# Reshaping an antibody interface against CsgE

A helical leucine stood out at the site on Caballeronia CsgE, a curli assembly and transport component: the starting antibody Fv cupped it with tyrosines and an isoleucine. Every structure and outcome here was computed, and none has been checked by experiment.

Target: MENSFVHKGFTVSMNAVRNDADPERVRFDVTVAIEDISTGQFLLNETRPAEAQDKEQMTAERALNLSAREARNLIDGGHTA

Starting Fv: VH: QVQLVQSGAEVKKPGSSVKVSCKASGGSISYSIISWVRQAPGQGLEWMGWIIPFYGHTNYAQKFQGRVIITADESSNTAYMELNSLKSEDTAVYYCAKEGPRSDDDESSPLGLELAIWGQGTMVTVSS VL: DIVLTQTPLSLPVSLGDQASISCRSSQSLLTSSGNNRLHWYLQKPGQSPKLLIYKASTRFSGVPDRFSGSGSGTDFTLKISRVEAEDLGVYFCSQAFQNYIITFGAGTKLELK

This is the structural model for those sequences.
Amino acid sequence: MENSFVHKGFTVSMNAVRNDADPERVRFDVTVAIEDISTGQFLLNETRPAEAQDKEQMTAERALNLSAREARNLIDGGHTA
Amino acid sequence: QVQLVQSGAEVKKPGSSVKVSCKASGGSISYSIISWVRQAPGQGLEWMGWIIPFYGHTNYAQKFQGRVIITADESSNTAYMELNSLKSEDTAVYYCAKEGPRSDDDESSPLGLELAIWGQGTMVTVSS
Amino acid sequence: DIVLTQTPLSLPVSLGDQASISCRSSQSLLTSSGNNRLHWYLQKPGQSPKLLIYKASTRFSGVPDRFSGSGSGTDFTLKISRVEAEDLGVYFCSQAFQNYIITFGAGTKLELK
Repeated sequence: MENSFVHKGFTVSMNAVRNDADPERVRFDVTVAIEDISTGQFLLNETRPAEAQDKEQMTAERALNLSAREARNLIDGGHTA
Repeated sequence: QVQLVQSGAEVKKPGSSVKVSCKASGGSISYSIISWVRQAPGQGLEWMGWIIPFYGHTNYAQKFQGRVIITADESSNTAYMELNSLKSEDTAVYYCAKEGPRSDDDESSPLGLELAIWGQGTMVTVSS
Repeated sequence: DIVLTQTPLSLPVSLGDQASISCRSSQSLLTSSGNNRLHWYLQKPGQSPKLLIYKASTRFSGVPDRFSGSGSGTDFTLKISRVEAEDLGVYFCSQAFQNYIITFGAGTKLELK
């Protein structure tokens, strides 16, 4: 499952892929690519597991939503109070 | 306000390694870019690399590729720089630094890596 | 890699003088969005560097308005309208245009005549 959006001069592209390594758990790996529109260069292009704190079952859509929030937090500089 | 406090001065022998810590307070570093910059006595500034702690993603200056390891521990809000195979020319003050604030109303102001917040520096002396 | 050349390397002044420091880049630092990824720092003796100007012309918080940055592309200037004793030290320019790799100029020492 894929999604992309623009945030504050960056294109964020995400691809969530199911990971079946543990038959007891539904897991997803998300590839996140963050490209600077003004230079065409990548700040980030990494694959990582989608993780949630609440123990609910992971879905592709939820994995993408979590990864989108994390990417916005990076681009926004982690906002100080 | 974010503050960066570094570990104390170190004296090392050639061929050994050093690991300098950079602890942040007043804000999380998870979604920040933390750079390491060194300065030999009487010399200019030399960027070594950076890390994005949340992603564990690093970028190193070519000169240090293979000798420097930059890590972070989000639970302790601390970044680390390890320099291996030390030589006398590695004698320097080592700084950690954080990129500056980004404006909430700047829709087209992508990251420029201006280093707004600096640690106090850590002197590393490499001598026989 | 992008090389930054600062001139002069040493700038002797009297207090109250105007000072002008140049930083020249081997490649354009201007993005397609119109931002220049060029920054200025002051390092006083025995201190960490401090950010003065970012993106060529924007003063960092708390920096007095006697400091101004100008220029675009490859040629940049830092000006101090009236030098005060607290302005003495070494000035560095930096860039992070290509691949988010940071490089610095060699520095300009602002010192009393």

Numbering is sequential along each chain; H: and L: mark the heavy and light chains, and unprefixed residues are the target's.

That leucine, Leu74, belonged to a hydrophobic surface with Phe10, Leu43 and Leu44, bordered by charged Asp36, Glu46, Arg48 and Glu70. The heavy chain covered the helix and neighboring strand, while the light chain held the loop around Ser38. Each design was built on the baseline, the best design up to that point.

## Design 1: H:Asp106→Trp

Swapping H:Asp106 for tryptophan was predicted to weaken binding greatly. This CDR-H3 aspartate had only grazed Lys8, yet the variant had no reliable pose. Added bulk or lost charge may have mattered, but so faint a contact explained little.

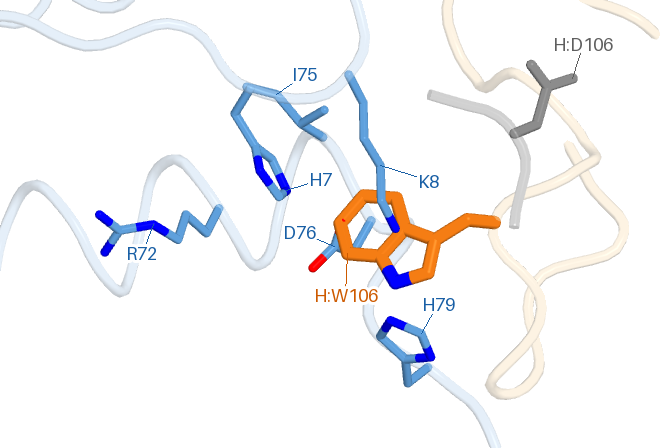
H:Asp106→Trp overlaid on the earlier pose near Lys8, Ile75 and Asp76, with the old side chain gray, the new one orange and target residues blue. Each close-up shows one of several predicted models, with close polar atoms joined by dashes; the text counts only contacts that most of the models share.

## Design 2: L:Arg37→Thr

With threonine replacing L:Arg37, predicted affinity was lower. The CDR-L1 arginine had formed a salt bridge with Asp36, whereas short, neutral threonine made no lasting contact. L:Tyr100 also lost its hydrogen bond to Asp36, suggesting that the bridge organized this corner.

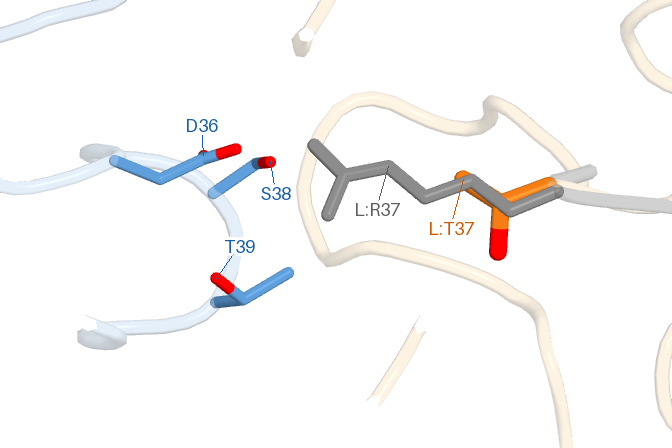
L:Arg37→Thr beside Asp36, Ser38 and Thr39.

## Design 3: H:Phe54→Tyr

Tyrosine in place of H:Phe54 was expected to hurt badly. The CDR-H2 phenyl ring had rested against Arg48 and Glu70. With just a hydroxyl added, the antibody could no longer be placed with confidence, leaving the cause unclear.

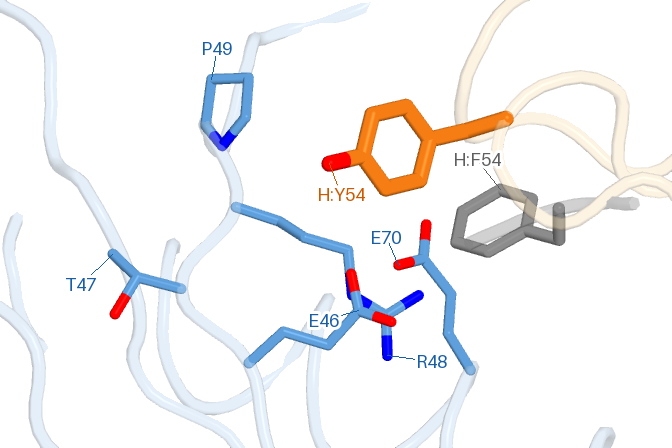
H:Phe54→Tyr near Glu46, Arg48 and Glu70.

## Design 4: H:Ser32→Phe, H:His57→Lys, L:Tyr100→Phe

Together, these swaps were predicted to strengthen binding, and all three entered the baseline. In CDR-H1, H:Phe32 lay against Gly78, where serine had merely brushed Gly77. In CDR-H2, H:Lys57 kept histidine's contact with Leu44 and turned its hydrogen bond to Glu46 into a salt bridge; lysine's hydrocarbon stem and charged tip suit such a pair.

In CDR-L3, L:Phe100 gave up the hydrogen bond to Asp36 but packed against Phe10 and Gln41 as well as Phe42 and Leu43. Elsewhere, H:Trp50 and H:Ile52 reached Leu43 as H:Leu111 left it, and CDR-L1 lost some packing. No single swap could be credited.

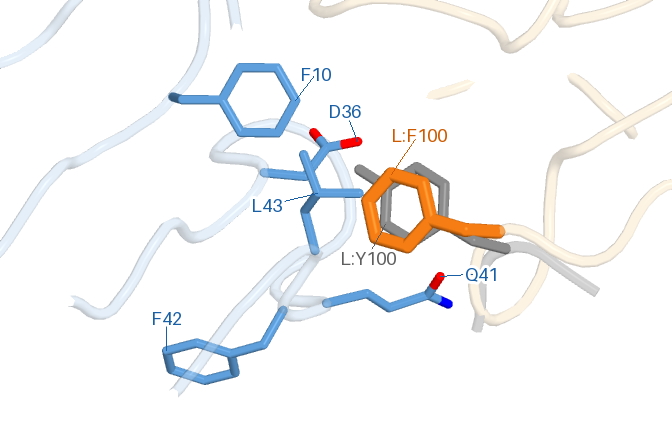
L:Tyr100→Phe among Phe10, Asp36, Gln41, Phe42 and Leu43.

## Design 5: H:Phe32→Ser, H:Trp50→Met, H:Leu111→Ser

This combination was predicted to destabilize the complex severely relative to the new baseline. The replaced side chains had covered Gly78, Leu43 and Phe10, respectively, and no dependable pose remained. Thinning the hydrophobic packing of all three heavy-chain loops at once was probably too much.

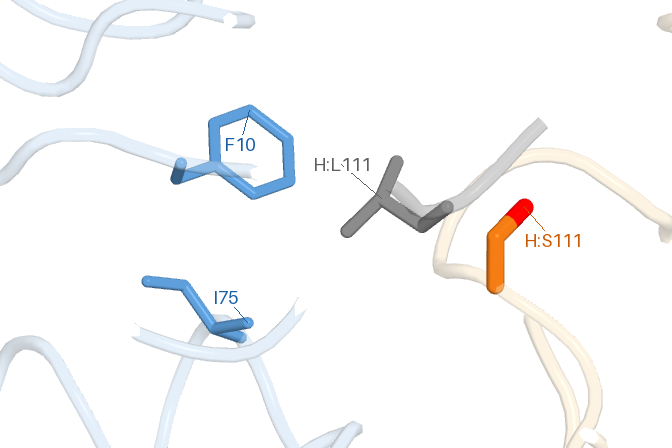
H:Leu111→Ser overlaid on the earlier pose, with Phe10 and Ile75.

## Design 6: H:Tyr31→Gly, H:Phe32→Val, L:Ser33→Tyr

Predicted affinity was far lower with these swaps. The CDR-H1 rings had lain along Glu70, Asn73, Leu74 and Gly78, and neither smaller replacement held a contact. The antibody shifted, and L:Tyr33 in CDR-L1 met the target's Thr31, whereas serine had skimmed Ser38. Either the lost rings or the added one could have driven the move.

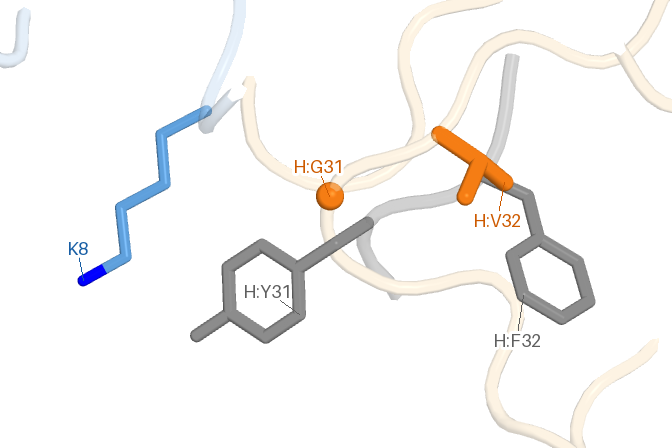
H:Tyr31→Gly and H:Phe32→Val with Lys8, the old binder overlaid on the new pose.

## Design 7: H:Lys57→Tyr

Exchanging H:Lys57 for tyrosine was predicted to be strongly deleterious. The ring still touched Leu44 and Glu46, but the salt bridge was gone, as was the hydrogen bond from H:Tyr55 to the Ala71 backbone. Lost charge and added bulk may both have contributed.

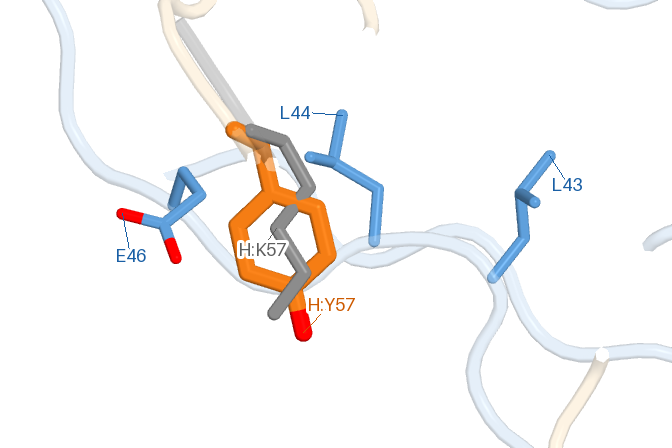
H:Lys57→Tyr beside Leu43, Leu44 and Glu46.

## Design 8: H:Pro101→Asn, H:Ser103→Tyr, H:Pro110→Leu

These CDR-H3 swaps were expected to hurt greatly. H:Pro101 had leaned on His79 and H:Pro110 on Gly9, Phe10 and Asp36, while H:Ser103 scarcely reached Lys8. The variant found no convincing pose. Proline restricts the backbone, so removing both may have loosened the loop, although the new tyrosine could also have interfered.

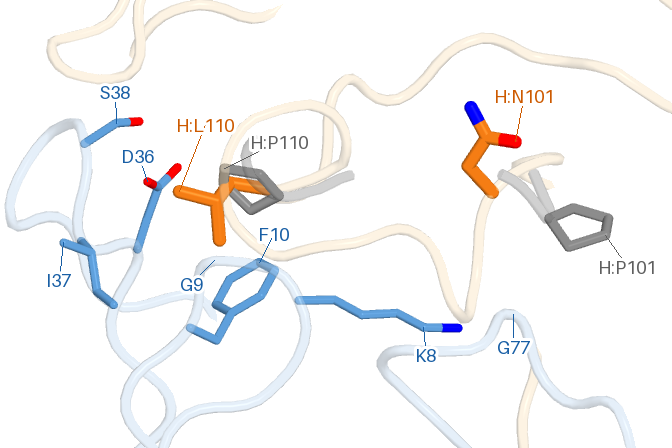
H:Pro110→Leu and H:Pro101→Asn overlaid on the earlier pose, with Gly9, Phe10, Asp36 and Gly77.

## Design 9: H:Ser28→Asn, H:Lys57→Asp, H:Pro110→Ile

The three swaps were predicted to weaken binding. H:Asp57 retained Leu44 but set a negative charge beside Glu46, a likely source of repulsion. H:Ile110 kept Gly9 and Phe10 while losing Asp36, and H:Asn28 in CDR-H1 just grazed Gly78, where serine had made no lasting contact. The setback was smaller than with H:Tyr57, suggesting that charge was not the whole story there.

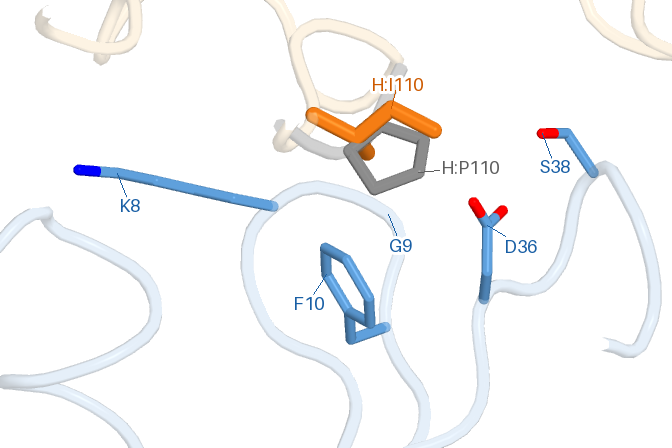
H:Pro110→Ile near Gly9, Phe10 and Asp36.

## Design 10: H:Tyr31→Asn, H:Tyr55→Val, H:Asp106→Met

This set was predicted to be highly deleterious. Both tyrosines had bordered Leu74, and H:Tyr55 in CDR-H2 had also engaged Leu44, Arg48 and the Ala71 backbone. No trustworthy pose emerged. Lost aromatic cover was a plausible cause, but replacing H:Asp106 had already proved costly by itself in design 1.

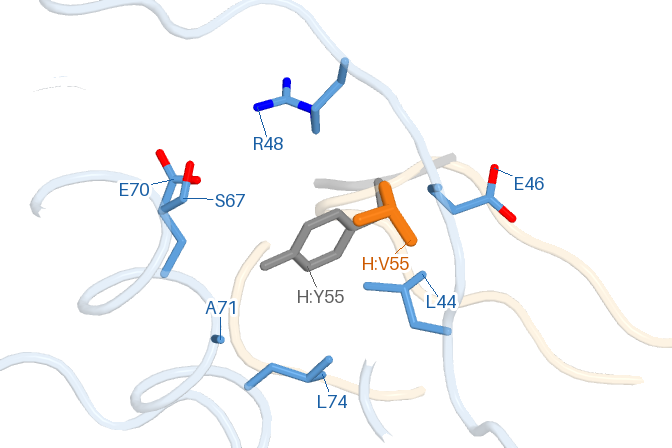
H:Tyr55→Val overlaid on the earlier pose, among Leu44, Arg48, Ala71 and Leu74.

## Design 11: H:Phe54→Tyr

When H:Phe54→Tyr was repeated on the design 4 baseline, predicted affinity was lower. Tyrosine preserved the packing against Arg48 and Glu70 and added hydrogen bonds to both. However, neighboring H:Tyr55 lost its hold on Arg48 and Ala71. The new bonds perhaps failed to repay that disturbance and the cost of stripping water from polar groups.

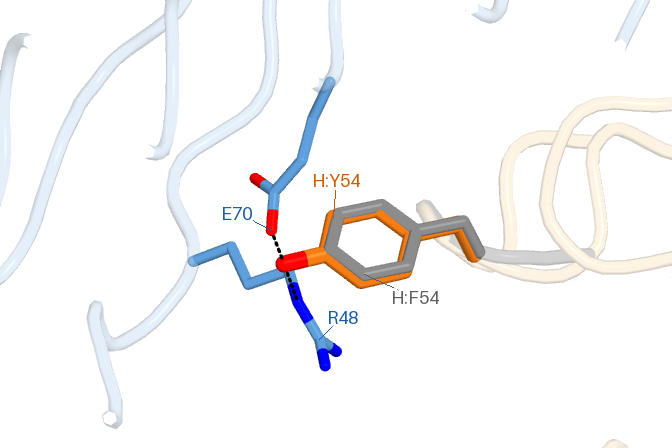
H:Phe54→Tyr with Arg48 and Glu70.

## Design 12: H:Leu111→Thr

Threonine at H:Leu111 was predicted to destabilize the complex markedly. The CDR-H3 leucine had sat against Phe10, while the shorter, more polar threonine made no persistent contact. The pose moved and H:Tyr31 left Leu74, implying that the leucine helped position the whole antibody.

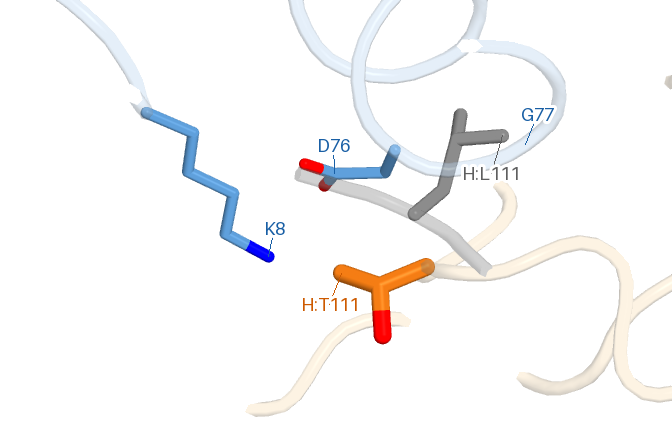
H:Leu111→Thr with Lys8, Asp76 and Gly77, the old binder overlaid on the new pose.

## Design 13: L:Ser33→Glu

Changing L:Ser33 to glutamate was expected to hurt severely. Glutamate packed against Ser38, which serine had hardly reached, but L:Arg37 lost its hydrogen bond to that residue. A carboxylate may have distracted the arginine or been repelled by Asp36, though the contacts did not account for so large a drop.

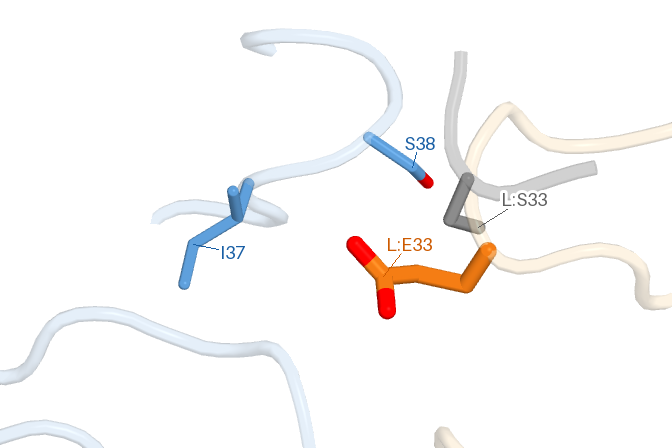
L:Ser33→Glu beside Ile37 and Ser38.

## Design 14: L:Phe100→His

Histidine in place of L:Phe100 was predicted to weaken binding sharply. Phenylalanine had nestled among Phe10, Gln41, Phe42 and Leu43; the variant had no well-defined pose. This largely nonpolar niche had accommodated tyrosine too, so histidine was probably too small and polar for it.

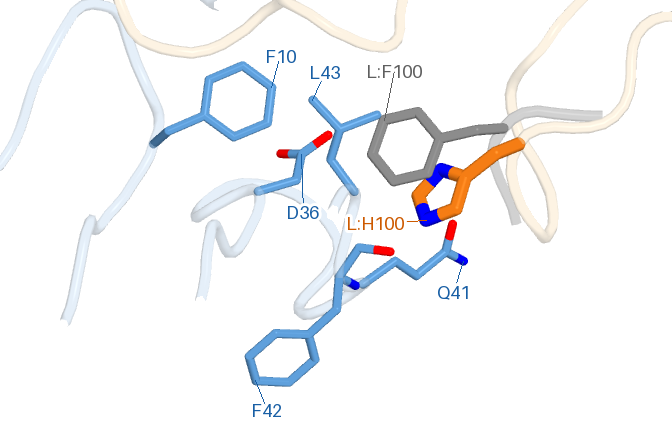
L:Phe100→His overlaid on the earlier pose, among Phe10, Gln41, Phe42 and Leu43.

## Design 15: H:Tyr55→Trp

Swapping H:Tyr55 for tryptophan was predicted to be beneficial, and this became the baseline. The indole kept Leu44, Arg48 and Leu74 and extended to Val32, Glu46 and Glu70, while H:Lys57 gained packing against Glu46. Broader coverage between strands and helix apparently outweighed losing the Ala71 hydrogen bond and the contact of H:Tyr31 with Leu74.

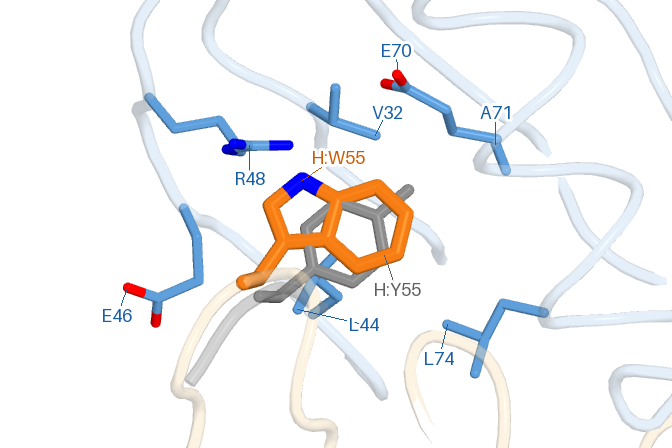
H:Tyr55→Trp among Val32, Leu44, Glu46, Arg48, Glu70 and Leu74.

## What CsgE wants from a binder

Design 15 was the best overall, with higher predicted affinity than the start. It carried H:Ser32→Phe, H:Tyr55→Trp, H:His57→Lys and L:Tyr100→Phe.

Final Fv: VH: QVQLVQSGAEVKKPGSSVKVSCKASGGSISYFIISWVRQAPGQGLEWMGWIIPFWGKTNYAQKFQGRVIITADESSNTAYMELNSLKSEDTAVYYCAKEGPRSDDDESSPLGLELAIWGQGTMVTVSS VL: DIVLTQTPLSLPVSLGDQASISCRSSQSLLTSSGNNRLHWYLQKPGQSPKLLIYKASTRFSGVPDRFSGSGSGTDFTLKISRVEAEDLGVYFCSQAFQNFIITFGAGTKLELK

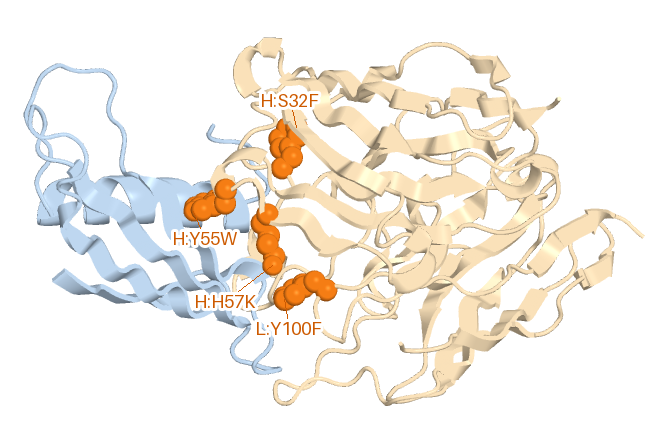
The final complex, with the target pale blue, the binder pale orange and side chains that differ from the start as orange spheres.

The predictions favored substantial hydrophobic side chains at the center: H:Trp55 spanning Leu44 and Leu74, H:Leu111 on Phe10, and L:Phe100 against Phe42 and Leu43. At the rim they favored positive partners for the acids, H:Lys57 for Glu46 and L:Arg37 for Asp36, along with a plain phenyl ring, H:Phe54, over Arg48 and Glu70. The CDR-H1 aromatics and CDR-H3 prolines also seemed worth keeping, though they were only changed in combinations.

The predictions disfavored smaller polar residues on the hydrophobic surface, new acids near Glu46 or Ser38, tyrosine in place of H:Phe54 or H:Lys57, and a bulky replacement for H:Asp106. Extra hydrogen bonds were no guarantee of progress: the favored designs combined broad packing with intact salt bridges.